This site on an OmpR/PhoB-type domain-containing protein from bacteria poses a problem of mixed chemistry. Nonpolar side chains lie among histidines, amides and charged groups, so a binder must cover greasy surface without leaving polar groups buried and unpaired. The starting design is a helical, 72-residue minibinder. All structures here are model-generated, and the effects on binding are predicted from them rather than measured.

Target: MRPAGVPSLAVNSLGPLEIAVDGARLPATAWRSPKARELLLFLLCHPVGRTREQLGLALWPDASPAQIKNDLHITLHQLRATLGRPDWIVFEEERYRINPRFGVEFDGLLFEAEVRAAGAAGAAGAALAKTRDTVPLARALERYKGDFLEGAGAGDWHLEPRERWRRLYFEGRFALGEPLRPG

Starting binder: MTREIFIEILSGYDELYQEAIRGRERPEFSSSSRARLRELLKLLRDIIRDADEDTRKDARELARMIERLLAE

The two are predicted to dock like this:
Amino acid sequence: MRPAGVPSLAVNSLGPLEIAVDGARLPATAWRSPKARELLLFLLCHPVGRTREQLGLALWPDASPAQIKNDLHITLHQLRATLGRPDWIVFEEERYRINPRFGVEFDGLLFEAEVRAAGAAGAAGAALAKTRDTVPLARALERYKGDFLEGAGAGDWHLEPRERWRRLYFEGRFALGEPLRPG
Amino acid sequence: MTREIFIEILSGYDELYQEAIRGRERPEFSSSSRARLRELLKLLRDIIRDADEDTRKDARELARMIERLLAE
Repeated sequence: MRPAGVPSLAVNSLGPLEIAVDGARLPATAWRSPKARELLLFLLCHPVGRTREQLGLALWPDASPAQIKNDLHITLHQLRATLGRPDWIVFEEERYRINPRFGVEFDGLLFEAEVRAAGAAGAAGAALAKTRDTVPLARALERYKGDFLEGAGAGDWHLEPRERWRRLYFEGRFALGEPLRPG
Repeated sequence: MTREIFIEILSGYDELYQEAIRGRERPEFSSSSRARLRELLKLLRDIIRDADEDTRKDARELARMIERLLAE
């Protein structure tokens, strides 16, 4: 039995973006600002946290330090309001991070960990397919409904994880002997 | 103007919250900090009447957060 009252966040981002807090899906209209949603996704990719300077460089690459200070304050406020409690995002050791005491399920990192654990990368993945021990890899690949944040128009921070996860997906599908999907 | 005022209020709130949460699981506010929170809430209500829609929405959300803390 899971302890009651532990806050939870579930994010599906490999394909259609779906965000649920405490089991309730957030509609697109819950987001007052695209930047607040972007901040959440960036922090999800960096669970150990990021400094103000790191957040500024990733999310506001063209802004002055004064603009970043004000915009970060506002964006954090909007994110905390949308998540429903201020302690979803904590500031400790000069880093903002998603509260590590809360439950987080983020498909991007889960997908990566599960594919790598199944040994799909490189030659090991090809050998696995031939031995028919493919169930863990196949289950991991089911998480991938499309590229991470495909079609995102602003910023470059998401390009590296998108390419990394796309490559893992491509290699995993090849290891299973399945046709590669276009795009 | 009103957006800048909101940012100052938000900064003041953030400082009070960080001091209140220091090393704790839940924030604890002194009577002087609670009085300061009430002052910030009053200023927010003024902004809500006069601000543009985006600032008004942000101010309403902060007011709700402060009201919850004061009710505890």

Binder helices 1 and 3 lie against the target helix bearing His73, Ile74 and His77. Each variant is compared with the template, meaning the best design so far.

## Variant 1: positions 3 and 54

Here is the call for Arg3→Glu with Asp54→Glu: predicted binding is flat. Position 3, in helix 1, rests against target Ile74 with either charge, suggesting that charge matters little there. In helix 3, Asp54 only grazes target Arg32, and Glu54 finds no lasting partner. Neither edit is kept.

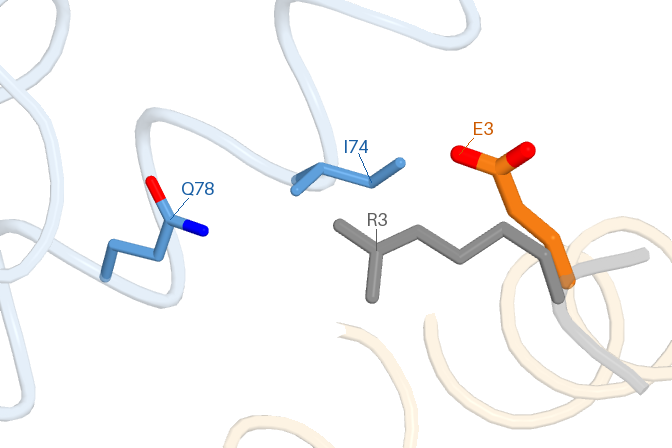
Arg3→Glu near target Ile74 and Gln78, with the old side chain gray, the new one orange and target residues blue. Throughout, dashed lines are the polar contacts of just the one model drawn; the text counts only contacts that most of the models share.

## Variant 2: positions 14 and 18

If Asp14→Tyr and Gln18→Tyr are introduced into helix 1, binding is predicted to weaken sharply. In the template, Asp14 hydrogen-bonds to target His73 and Gln18 brushes target Phe91. The variant cannot be placed reliably, so its contacts are unknown. The rings may crowd this face, but neither can be blamed individually. Both are dropped.

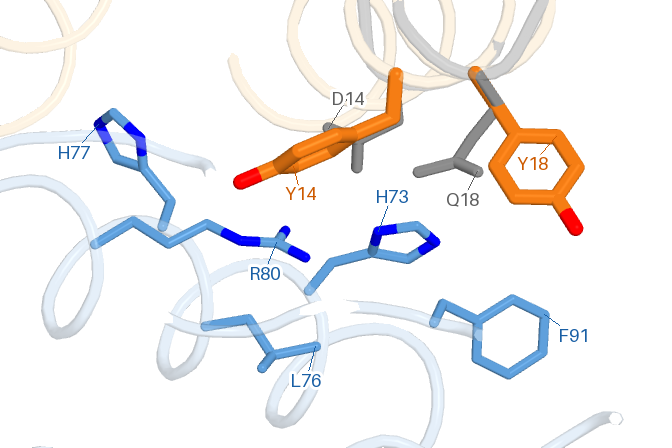
Asp14→Tyr and Gln18→Tyr laid onto the template's pose, near target His73, His77, Arg80 and Phe91.

## Variant 3: position 17

The Tyr17→Phe variant is expected to associate more readily than the template. Without its hydroxyl, this helix 1 ring keeps its contact with target Pro86 and adds Asp87. Binder Asp14 gains a salt bridge to target Arg80, while binder Met65 shifts from Pro86 to that same arginine. A purely nonpolar ring may settle more easily against the target loop, having no hydroxyl to strip of water. This becomes the template.

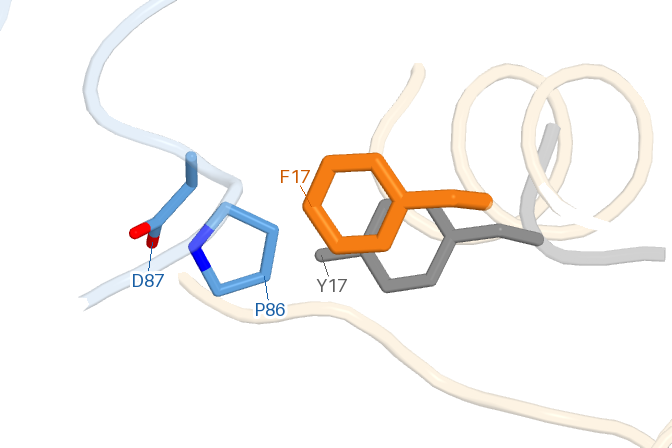
Tyr17→Phe beside target Pro86 and Asp87.

## Variant 4: position 62

For Leu62→Val, the call is that predicted binding is far down. This helix 3 residue still touches target His77, but binder Asp58 loses its backbone hydrogen bond with that histidine, and binder Glu61 leaves target Ala81 to bond with it instead. The shorter, β-branched valine probably changes how the helix seats. Leu62 stays.

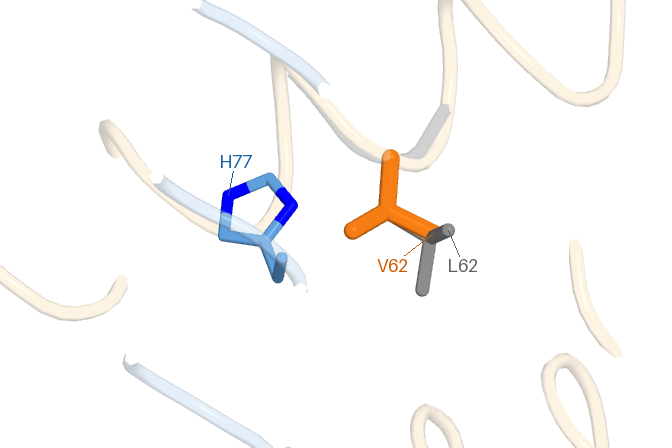
Leu62→Val beside target His77.

## Variant 5: position 10

With Leu10→Tyr in helix 1, binding is expected to weaken greatly. Leucine spans target His73, Ile74 and His77, whereas tyrosine gives up Ile74 and hydrogen-bonds to Arg80. Among other shifts, binder Asp14 loses its bond to target His73, and binder Leu62 comes off target His77. The new hydrogen bond apparently cannot repay the disruption from a larger ring. Leu10 stays.

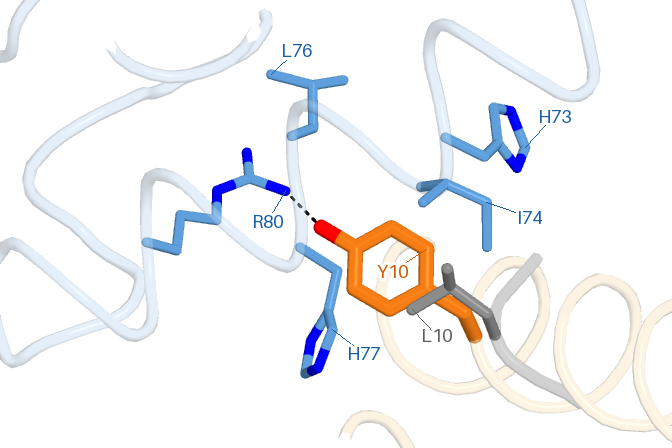
Leu10→Tyr among target His73, Ile74, His77 and Arg80.

## Variant 6: positions 11 and 65

Carrying Ser11→Gly and Met65→Phe, the binder is predicted to associate more readily than the template. Position 11 only skims target His73 either way. In helix 3, Phe65 keeps methionine's contacts with target His77, Arg80 and Ala81 and extends to the loop residues Gly84, Arg85 and Pro86. Binder Arg68 also gains a hydrogen bond to the target's Gly84 backbone. The broad ring bridging helix and loop is the likelier cause, though the edits are not tested separately. Both are carried forward.

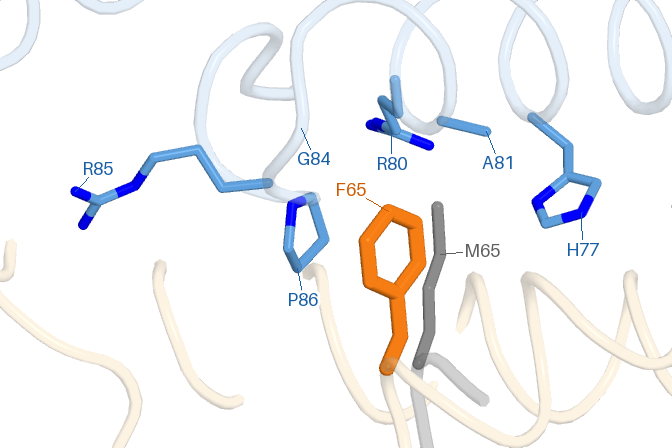
Met65→Phe with target His77, Arg80, Ala81 and the loop from Gly84 to Pro86.

## Variant 7: positions 23 and 57

The call on Gly23→Ala with Lys57→Ser is a steep fall in predicted binding. In the binder's loop, Ala23 loses glycine's faint contacts with target Glu92 and Arg101. In helix 3, Ser57 scarcely reaches target Arg32, against which lysine lay. The loop may need glycine's backbone freedom, or lysine's long chain may provide useful packing, but these small contact changes do not explain so large a loss. Neither edit is kept.

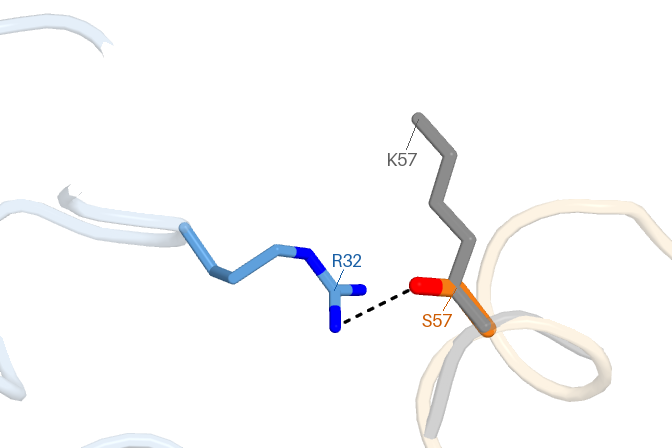
Lys57→Ser beside target Arg32.

## Variant 8: positions 18 and 69

If Gln18→Asn and Leu69→Ala are introduced, modelled binding improves. The shorter amide preserves the contact that Gln18 now makes with target Phe91, while position 69, in helix 3, has no stable target contact before or after. Binder Phe17 gains target Arg80, and binder Ile21 gains target Val90. The end of helix 1 may sit more snugly, though either edit could be responsible. Both enter the template.

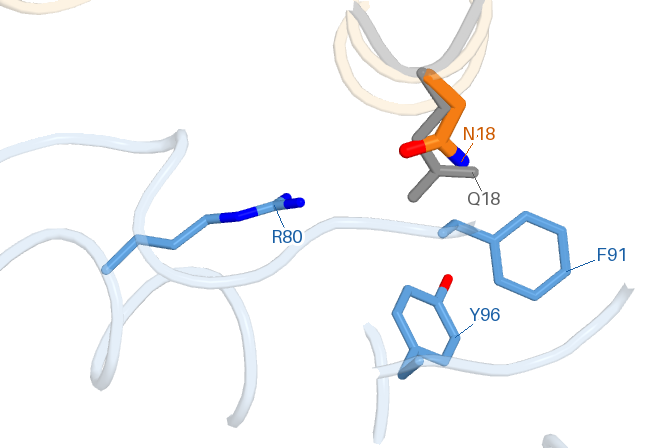
Gln18→Asn near target Arg80, Phe91 and Tyr96.

## Variant 9: positions 7 and 61

The variant with Ile7→Arg and Glu61→Asn is predicted to associate about as readily as the template. Arg7 retains isoleucine's contacts with target Asn70 and Ile74, presumably through its hydrocarbon stem. Asn61 stays on target Ala81 but lacks glutamate's salt bridge to Arg32. Binder Asp14 also releases target His73, and binder Asp58 loses packing against target His77. These losses seem tolerable or are offset. The template stands.

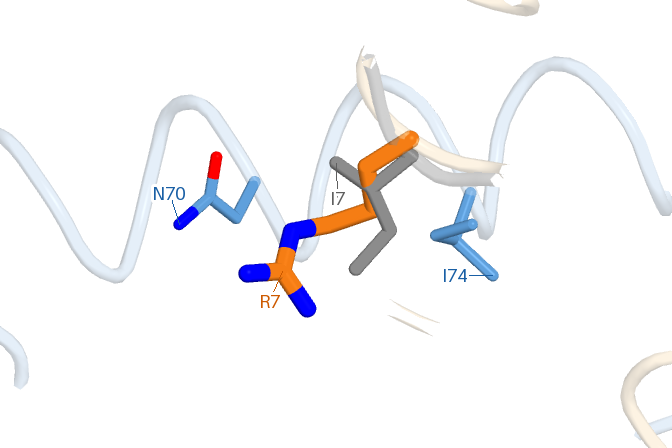
Ile7→Arg beside target Asn70 and Ile74.

## Variant 10: position 6

Here is the call for Phe6→Met: computed binding is essentially level. Methionine loses the ring's hold on target Ile74, and binder Phe65 loses target His77. Further along helix 1, Asp14 trades target His73 for Tyr96, which may compensate. An aromatic ring appears optional at position 6, but the edit is not adopted.

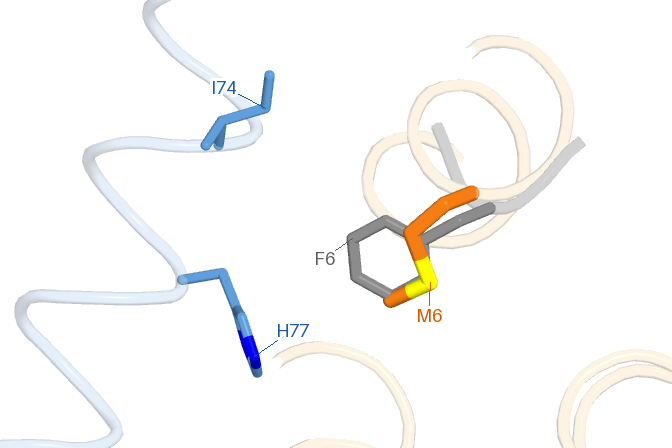
Phe6→Met near target Ile74 and His77.

## Variant 11: position 7

If Ile7→Thr is introduced, binding is expected to stay about the same. The smaller, more polar threonine keeps target Asn70 and lets go of Ile74. Together with the arginine variant, this suggests a permissive spot early in helix 1. Ile7 remains.

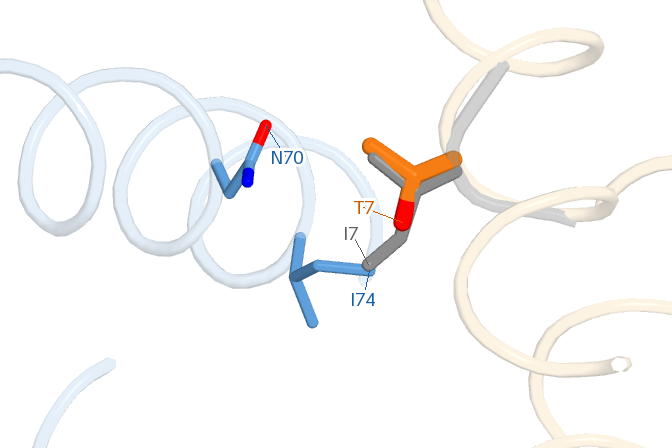
Ile7→Thr beside target Asn70 and Ile74.

## Variant 12: position 17

The Phe17→Trp variant is modelled as associating less readily than the template. Tryptophan touches the same target residues, Arg80, Pro86 and Asp87. However, binder Gly23 loses a backbone hydrogen bond with target Glu92, and binder Asp58 no longer presses on target His77. The bulkier indole may nudge the binder out of register. Phe17 stays.

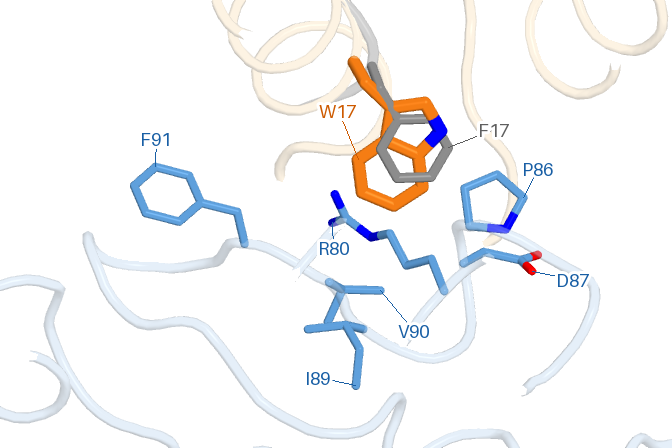
Phe17→Trp among target Arg80, Pro86, Asp87 and Ile89.

## Variant 13: positions 17 and 22

For Phe17→Leu with Arg22→Lys, the predicted effect on binding is flat. Leu17 keeps target Pro86 but not Arg80 or Asp87, and Lys22, in the loop, loses arginine's glancing contact with target Glu92. Binder Ile21 and Pro27 now cover target Asp87, while binder Gly23 switches its backbone hydrogen bond from target Glu92 to Arg101. Neighbors seem to make up for the smaller side chain. Neither edit is retained.

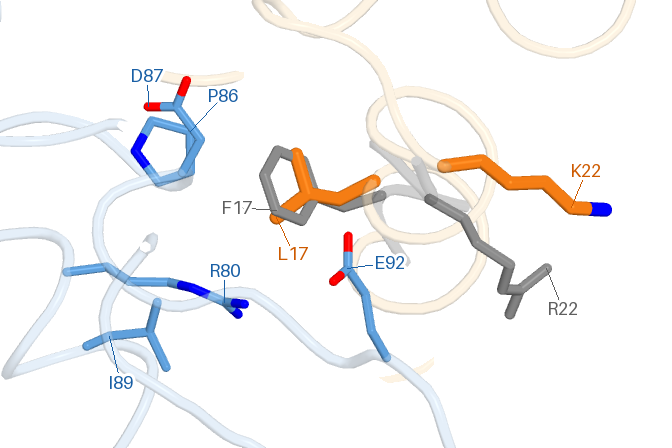
Phe17→Leu and Arg22→Lys near target Arg80, Pro86, Asp87 and Glu92.

## Variant 14: position 17 alone

If Phe17→Leu is introduced by itself, predicted binding hardly moves. Leucine again keeps only target Pro86, and binder Ile21, Gly23 and Pro27 make the same new contacts. The rearrangement therefore does not require the edit at position 22. The template keeps Phe17.

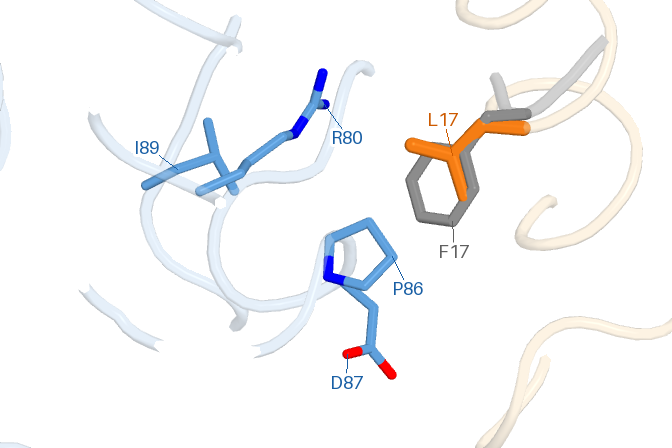
Phe17→Leu near target Arg80, Pro86, Asp87 and Ile89.

## Variant 15: positions 24 and 58

With Arg24→Ser and Asp58→Thr, the binder is predicted to associate far less readily than the template. In the loop, Ser24 exchanges a backbone hydrogen bond with target Arg101 for bonds to Glu92 and contact with Pro100. In helix 3, Thr58 preserves aspartate's interactions with target His77 but loses the hydrogen bond to Gln78. The missing carboxylate, the redirected loop or both could account for the loss. Both edits are discarded.

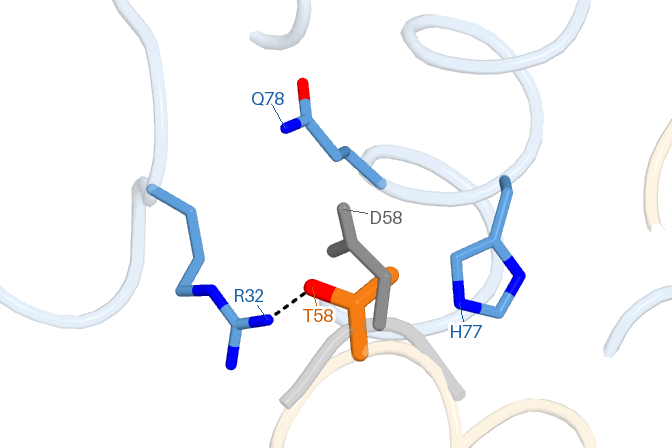
Asp58→Thr near target Arg32, His77 and Gln78.

## The resulting design

The best design is variant 8, which carries Ser11→Gly, Tyr17→Phe, Gln18→Asn, Met65→Phe and Leu69→Ala. It is predicted to bind far better than the start, and its interface is modelled with confidence.

Final binder: MTREIFIEILGGYDELFNEAIRGRERPEFSSSSRARLRELLKLLRDIIRDADEDTRKDARELARFIERALAE

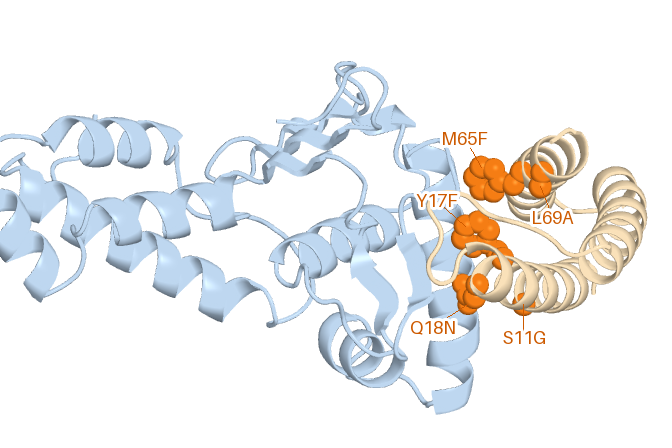
The final complex, with the target pale blue, the binder pale orange and side chains that differ from the start as orange spheres.

## What this target wants

The predictions favor closely fitted nonpolar side chains over the target's His77 helix and Pro86 loop. On the binder, that means leucine at 10 and 62, phenylalanine or leucine at 17, and phenylalanine at 65, the last tested only alongside Gly11. Asn18, against target Phe91, is likewise favored only as a pair with Ala69.

Around this core, the best model pairs binder Asp14 with target His73 and Arg80, binder Asp58 with target His77 and Gln78, and binder Arg68 with the target's Gly84 backbone. Binder positions 3, 6, 7, 22, 54 and 61 tolerate the replacements tried.

The predictions disfavor tyrosine at 10, tyrosine or tryptophan at 17, and valine at 62. They also argue against the paired edits tried at 14 and 18, at 23 and 57, and at 24 and 58, so binder Asp14, Gly23, Arg24, Lys57 and Asp58 are best preserved until examined singly.